# Designing a minibinder against the Mb0601 HTH domain

The target is the HTH gntR-type domain of Mb0601, an uncharacterized HTH-type transcriptional regulator from Mycobacterium bovis.

Target sequence: RSVPEEVFEQIATDVLTGEMPPGEALPSERRLAELLGVSRPAVREALKRLSAAGLVEVRQGDVTTVRDF

Starting minibinder sequence: SEEREELIRIYEQLIEALEILLGFYRRLYRGRGGRRAVAAFIAQNGRILRRFAGFPLEAFSPEELQRRIRSARRIIRAFRARIRELRAQ

Modelled complex:
């Protein structure tokens, strides 16, 4: 199982549990990489997958927020 | 296409996680099998549920569990509908 897949699942689960409600900004890519102990590219790939599924949205200025899905 | 199939796999992964969460919330809400059964379910599904190992499960009010159950069901239905749309393209 790849690191980006693991990161995707961890963040998705936090969103799906309601721990990150709609409209909430995620930490930056750098901060997420630090928190999760993974590379920034792995976080970036995970965020792309979350965005494709409609769970998050990348706003202007690279801020990612939880969508009301 | 390959992109469509990838998105279907993503939704299937999300539904799997949601079904595990739903099963957890229902076990807490209905009290099925007591605390030992809930602990076993957490252990079996640690990838999704490890955040609840050692968590004070009594902190979940019945109302909060109901909200989480309803939300999980709504989201599963929405993702299944997305998969059906993608497969119809």
């Amino acid at each position: 199982r790849s690191v980006p897949e693991e990161v995707f699942e961890q963040i998705a689960t936090d969103v799906l549990t309601g721990e990150m409600p709609p409209g909430e900004a995620l930490p930056s890519e750098r901060r997420l990489a630090e928190l999760l102990g993974v590379s920034r590219p792995a976080v970036r790939e995970a965020l792309k997958r979350l965005s494709a599924a409609g769970l998050v949205e990348v706003r202007q200025g690279d801020v990612t927020t939880v969508r009301d899905f | 296409s390959e992109e469509r199939e990838e998105l279907i796999r993503i939704y299937e992964q999300l539904i799997e996680a949601l079904e595990i969460l739903l099963g957890f919330y229902r076990r807490l809400y209905r009290g099925r099998g007591g605390r030992r059964a809930v602990a076993a379910f957490i252990a079996q599904n640690g990838r999704i549920l490890r955040r609840f190992a050692g968590f004070p499960l009594e902190a979940f009010s019945p109302e909060e569990l109901q909200r989480r159950i309803r939300s999980a069901r709504r989201i599963i239905r929405a993702f299944r509908a997305r998969i059906r749309e993608l497969r119809a393209q």

Every structure and binding effect described here is a computed prediction, not a measurement.

## The surface from target Phe8 to Leu16 and Phe69

Step 1. In which direction does Q13R push the binding of the starting design?

Prediction: Downward. Gln13, on the binder's first helix, rests against target Phe8, whereas arginine only grazes that ring and target Glu5 and Glu9. Binder Ile48 also loses its contact with target Glu9. The new charge seems to give up packing without earning a salt bridge, and the starting sequence remains the working design.

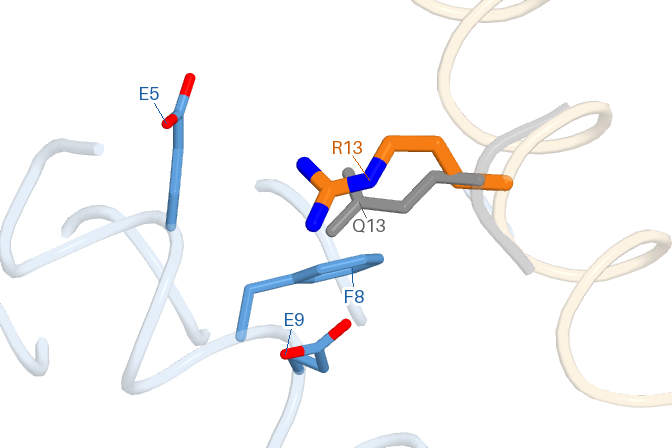
Q13R near target Glu5, Phe8 and Glu9, with the old side chain in gray, the new one in orange and target residues in blue. Throughout, dashed lines are the polar contacts of just the one model drawn; the discussion ignores those that don't recur across predictions.

Step 2. Does I75T improve binding, or is it a liability?

Prediction: It's a liability. Ile75, on the binder's fourth helix, lies against target Leu16 and Phe69. Threonine keeps only Phe69 and is probably too small and polar to cover both hydrophobic side chains. The mutation is dropped.

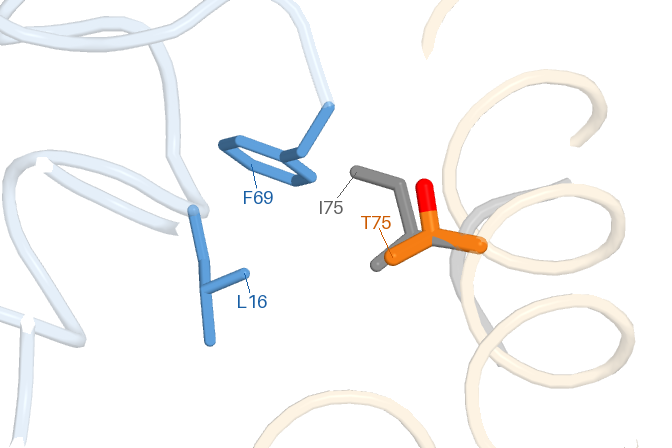
I75T beside target Leu16 and Phe69.

Step 3. If L18A+L57V were made, would you call the result a stronger or weaker binder?

Prediction: Neither; comparable to before. Shortening binder Leu18 to alanine nearly removes its contact with target Leu16, but binder Leu21 now reaches that residue and may compensate. Binder position 57 lies in a loop with no lasting target contact. The working design is unchanged.

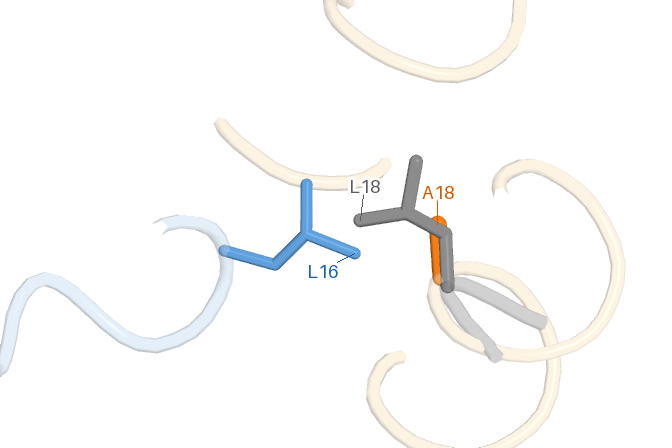
L18A beside target Leu16.

Step 4. What verdict describes the binding consequence of Q13M+R50G?

Prediction: None. Methionine, flexible and similar in size to glutamine, preserves the packing against target Phe8. Arg50, on the binder's third helix, only brushes target Gln10, so glycine has little contact to forfeit. Neither mutation is kept.

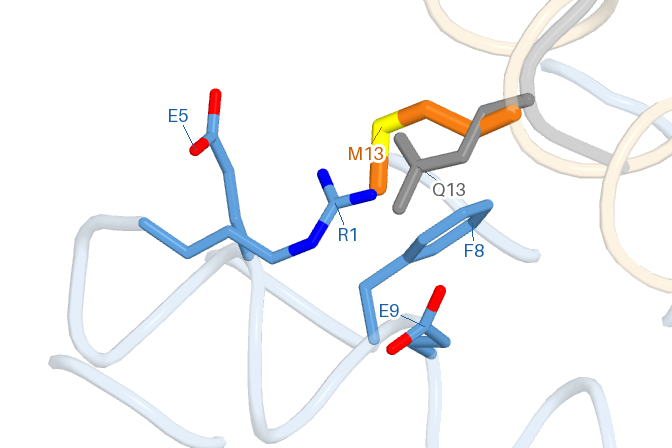
Q13M among target Arg1, Glu5, Phe8 and Glu9.

Step 5. In which direction does I10D+L14Y push binding?

Prediction: Steeply downward. In the working design, binder Ile10 sits against target Phe8 and Arg49, and binder Leu14 against target Phe8 and Leu55. The variant cannot be placed reliably on the target, so its contacts are unknown. Burying aspartate's charge could be costly, as could crowding a tyrosine into a leucine's space, but their effects cannot be separated. Both are discarded.

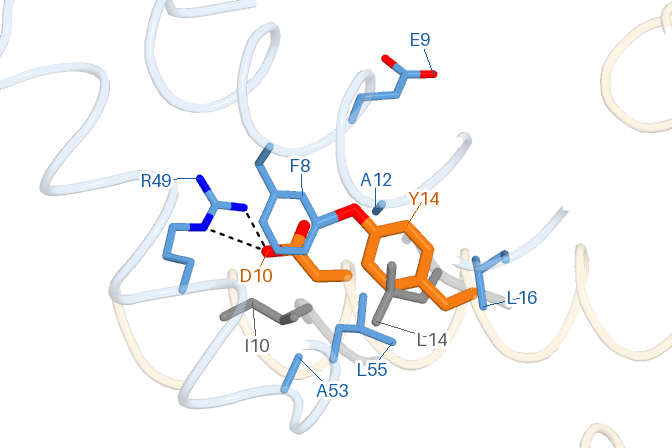
I10D and L14Y with target residues including Phe8, Arg49 and Leu55.

Step 6. Does R47F+I75Y improve binding, or is it a liability?

Prediction: It's a severe liability. Arg47, on the binder's third helix, forms a salt bridge with target Glu9 despite lying near the positive target Arg1. Phenylalanine still touches both but cannot pair with the acid. Binder Tyr75 keeps isoleucine's partners, target Leu16 and Phe69. The lost salt bridge is a plausible cause, though this step alone cannot assign blame. The pair is rejected.

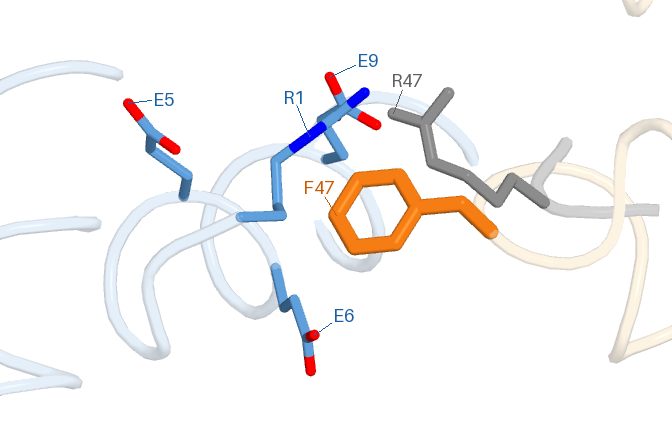
R47F near target Arg1, Glu5, Glu6 and Glu9.

Step 7. Would Q13R+L18A+R35A make a stronger or weaker binder?

Prediction: Weaker. Binder Arg13 gains a salt bridge to target Glu5 but lacks glutamine's packing against target Phe8. Binder Ala18 scarcely reaches target Leu16, and position 35, on the binder's second helix, has no stable partner. One new charge pair apparently does not repay the lost packing, and the working design stands.

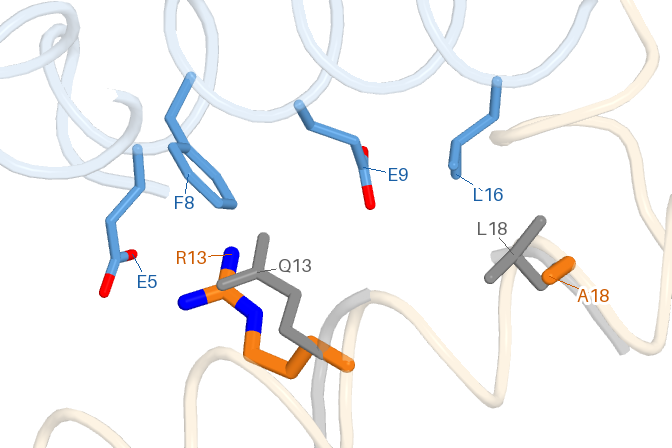
Q13R and L18A with target Glu5, Phe8, Glu9 and Leu16.

Step 8. What is the binding consequence of L18A+R26Q+I75R?

Prediction: None. Binder Arg75 retains contact with target Leu16 and Phe69, presumably through its long aliphatic stem, and adds hydrogen bonds to the backbone of target Val15 and Leu16. These may offset the cost of placing a charge there. Binder Leu21 again meets target Leu16 as Ala18 withdraws, while binder position 26 stays out of the interface. None of the three is adopted here.

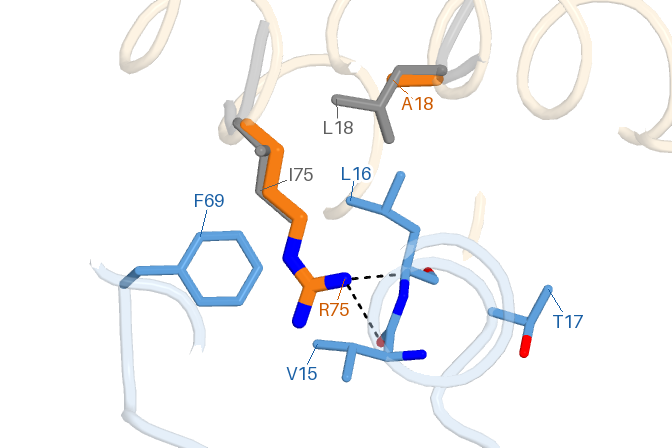
I75R and L18A with target Val15, Leu16, Thr17 and Phe69.

Step 9. Which way does E19Q push binding?

Prediction: Nowhere; it stays put. Although position 19 belongs to the binder's first helix, neither glutamate nor glutamine holds a contact with the target, which probably explains why removing the charge matters so little. The working design keeps Glu19.

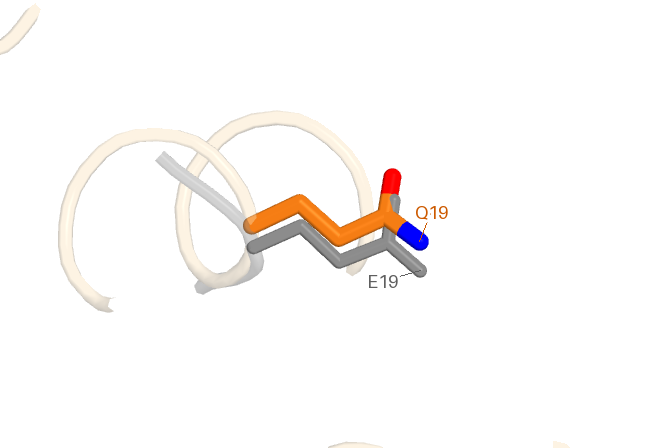
E19Q, with no target residue near enough to draw.

Step 10. Does I75Y alone improve binding, or is it a liability?

Prediction: It improves binding slightly. Like isoleucine, tyrosine lies against target Leu16 and Phe69, and binder Ala78 now touches Phe69 too. The broad ring may cover this hydrophobic patch a little better. This result also points to R47F as the likely source of the loss in step 6. Tyr75 enters the working design.

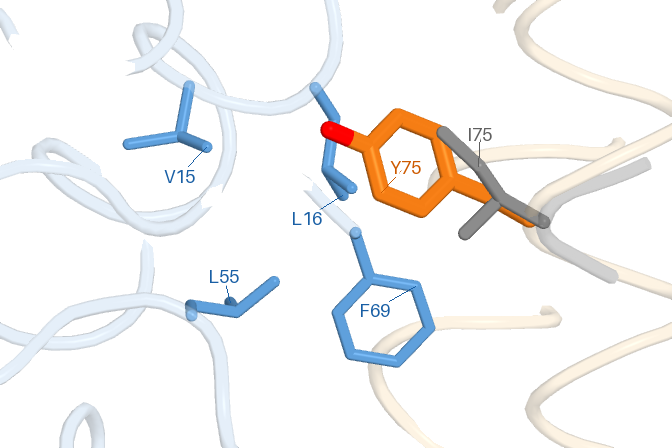
I75Y among target Val15, Leu16, Leu55 and Phe69.

## Around target Glu9, and outside the contact surface

Step 11. If Q13R+A17I were made, would you call the result a stronger or weaker binder?

Prediction: Stronger. In the working design, Gln13 touches target Phe8 and hydrogen-bonds to target Glu9. Arginine now keeps the Phe8 contact and forms salt bridges with both target Glu5 and Glu9, despite the nearby target Arg1. One helical turn along, binder Ile17 reaches Glu9, which alanine does not.

Since Q13R alone is unfavorable in step 1, its value seems to depend on its surroundings. Ile17 may help seat it or may supply the gain itself. Both mutations join the working design.

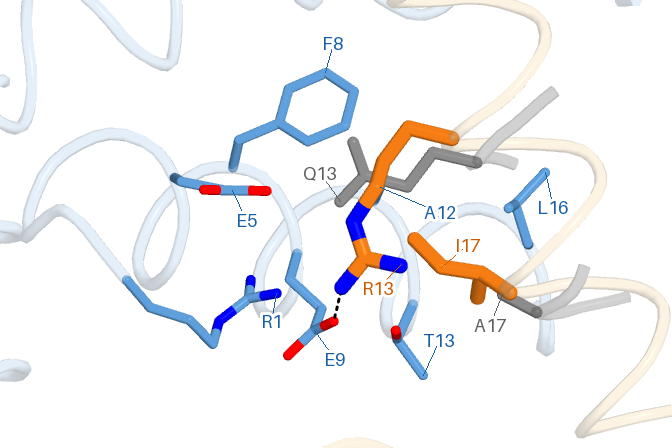
Q13R and A17I with target residues including Arg1, Glu5, Phe8 and Glu9.

Step 12. What verdict describes the binding consequence of R13Y+L21Q?

Prediction: Decline. Binder Tyr13 touches target Phe8 and hydrogen-bonds to target Glu9, but a neutral ring cannot reproduce arginine's salt bridges. Farther along the helix, binder Gln21 only skims target Thr17, where leucine makes close contact. Either loss could contribute, and the pair is dropped.

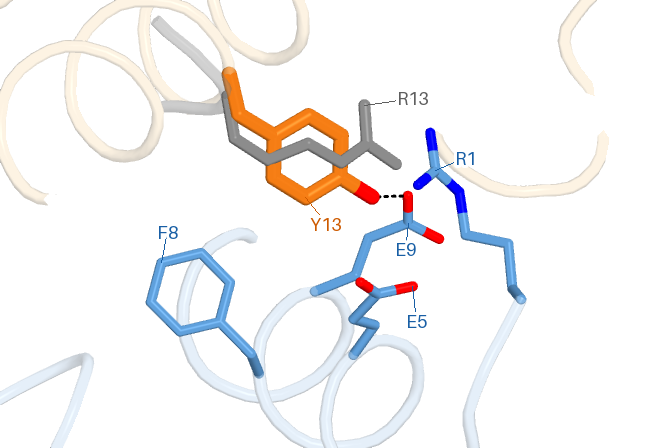
R13Y near target Arg1, Glu5, Phe8 and Glu9.

Step 13. In which direction does P62R push binding?

Prediction: Nowhere; it holds level. Position 62, on the binder's fourth helix, engages the target with neither side chain. The salt bridge from binder Arg13 to target Glu5 disappears while one forms from binder Glu6 to target Arg49, with no evident net effect. Pro62 stays.

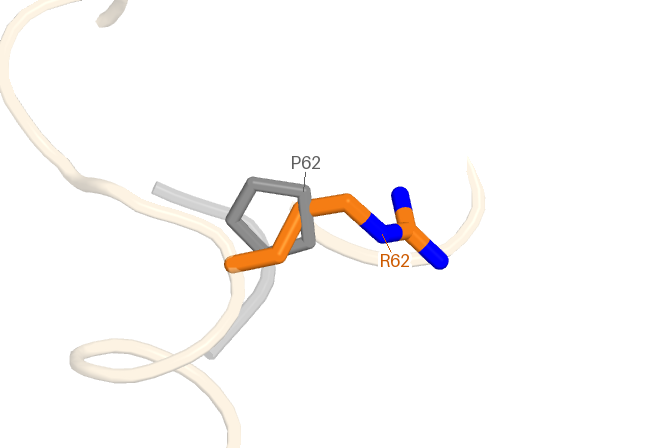
P62R, with no target residue close enough to show.

Step 14. Does I48L improve binding, or is it a liability?

Prediction: It's a liability. At this position on the binder's third helix, both isomers touch target Glu9. Binder Arg13 loses its salt bridge to target Glu5, but that also happens without penalty in step 13, so the contacts do not explain the decline. Isoleucine's branching may simply fit better, and Ile48 is retained.

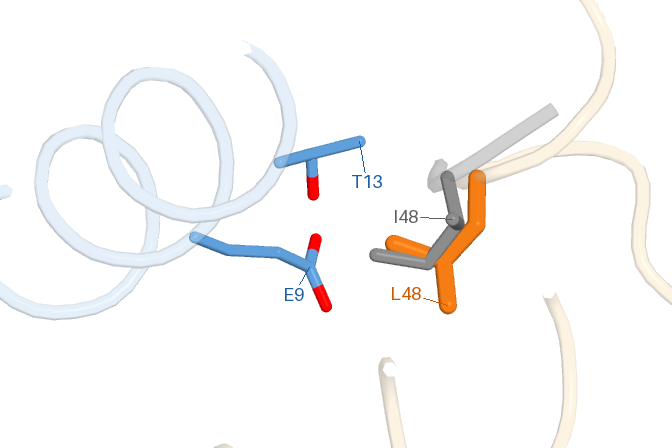
I48L beside target Glu9 and Thr13.

Step 15. Would you expect E5R+I42V to give a stronger or weaker binder?

Prediction: Neither; much as before. Binder positions 5 and 42, on the first and second helices, have no persistent target contacts before or after. A charge reversal and a small trim appear tolerable there, but neither is carried forward.

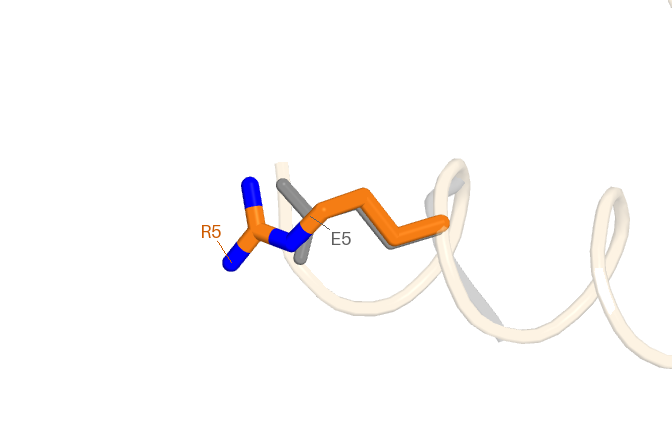
E5R on the binder, with no target residue within drawing range.

Step 16. What is the binding consequence of R13W+R47E+F79V?

Prediction: Decline, and a large one. Binder Trp13 lies across target Phe8, Glu9 and Ala12 but makes no salt bridges. Binder Glu47 pairs with target Arg1, yet puts a negative charge beside Glu9. On the binder's fourth helix, Val79 keeps phenylalanine's contact with target Phe69.

Target Glu9 thus loses both arginine partners, while binder Leu14 parts from target Phe8 and Leu55, and binder Ile10 from target Arg49. Charge pairing and packing probably both suffer, though no single mutation can be blamed. All three are rejected.

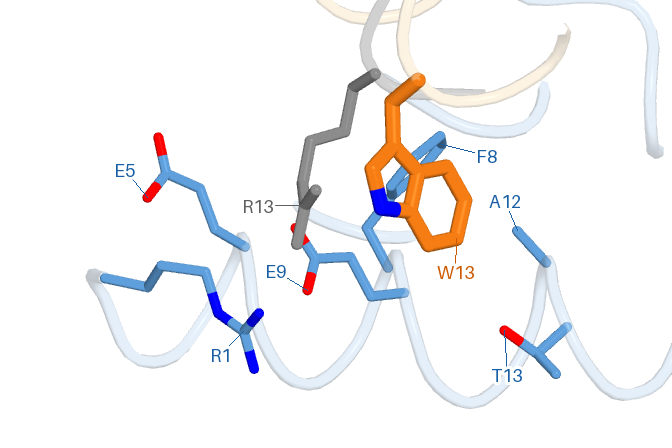
R13W with target residues including Phe8, Glu9 and Ala12.

## The binder's fourth helix against target Leu16 and Phe69

Step 17. Which way does A72Q+A81S push binding?

Prediction: Nowhere; it stays put. Unlike alanine, binder Gln72 reaches the backbone of target Leu16 and forms a hydrogen bond, while binder position 81 remains uninvolved. The new bond may do little more than replace one with water. The working design is unchanged.

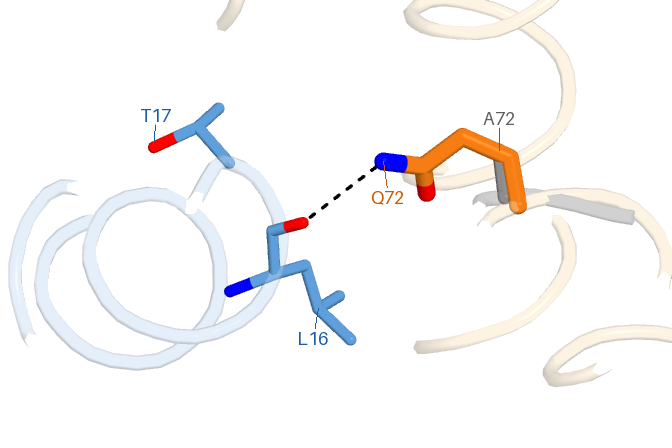
A72Q beside target Leu16 and Thr17.

Step 18. Does Y75W improve binding, or is it a liability?

Prediction: Neither; it's neutral. Tryptophan keeps tyrosine's contacts with target Leu16 and Phe69 and extends to target Leu55. Tyrosine may already cover most of the useful surface, and it stays in the working design.

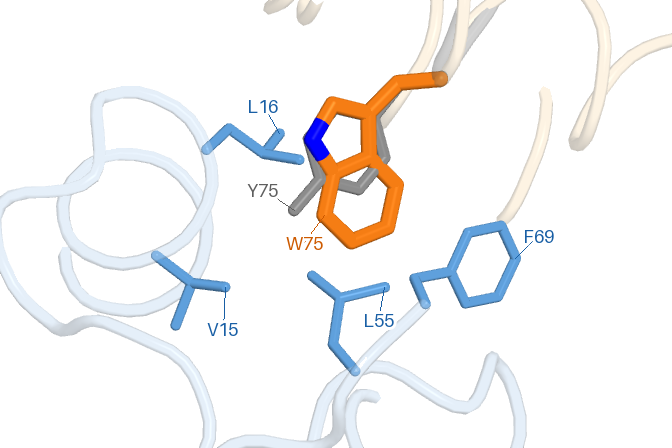
Y75W among target Val15, Leu16, Leu55 and Phe69.

Step 19. If L18A+A72Q+A78L were made, would you call the result a stronger or weaker binder?

Prediction: Slightly stronger. Binder Leu78 offers target Phe69 a larger hydrophobic side chain than alanine, and binder Gln72 again hydrogen-bonds to the backbone of target Leu16. Binder Ala18 largely lets go of Leu16, but binder Ile17 and Leu21 close against it. L18A and A72Q each appear in neutral combinations earlier, which makes Leu78 a plausible contributor, but no variant isolates it. All three are kept.

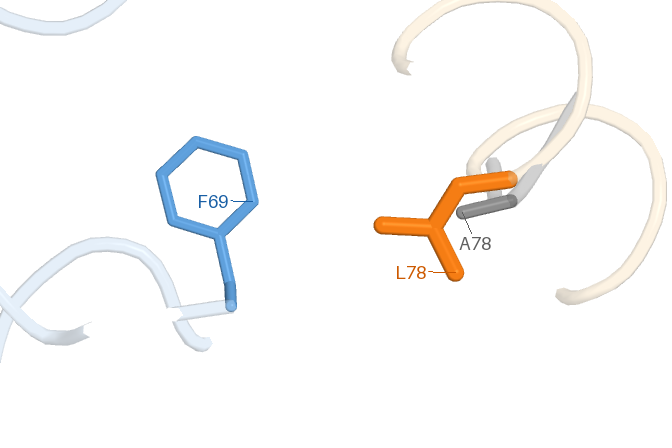
A78L beside target Phe69.

## The whole interface

The best design comes from step 19 and carries Q13R+A17I+L18A+A72Q+I75Y+A78L. It is predicted to bind far better than the starting design, with a confidently modelled interface.

Final sequence: SEEREELIRIYERLIEIAEILLGFYRRLYRGRGGRRAVAAFIAQNGRILRRFAGFPLEAFSPEELQRRIRSQRRYIRLFRARIRELRAQ

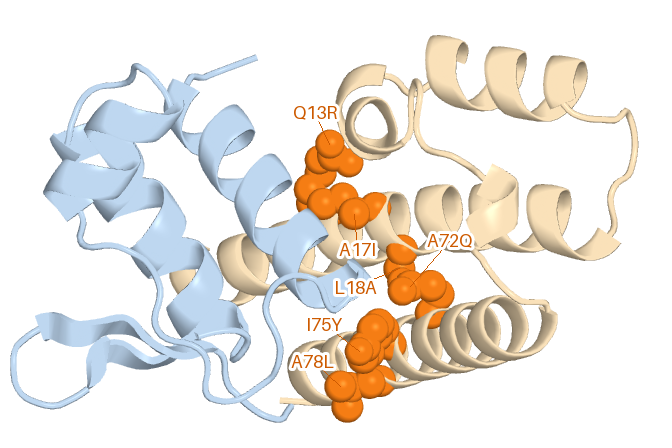
The final complex, with the target in pale blue, the binder in pale orange and side chains that differ from the start as orange spheres.

The predictions favor a hydrophobic face on the binder's first helix: Ile10 and Leu14 around target Phe8, and Ile17 and Leu21 over target Leu16. Binder position 18 can apparently be small when its neighbors cover Leu16. Binder Leu7 and Tyr11 meet target Ala52 and Ala53, though no step tests them.

Around target Glu9, the predictions favor positive charge supported by packing. That means arginine at binder position 47, isoleucine rather than leucine at 48, and arginine at 13 when it comes with Ile17 and keeps its contact with target Phe8. Around target Leu16 and Phe69, they favor a large side chain at binder position 75, where tyrosine and tryptophan do about equally well. Binder Leu78 and Gln72 accompany a further small predicted gain.

The predictions argue against a small polar residue at binder position 75, aspartate at 10 together with tyrosine at 14, and combinations that strip target Glu9 of its arginine partners. Mutations away from the contact surface offer little, and an added contact alone does not ensure better predicted binding.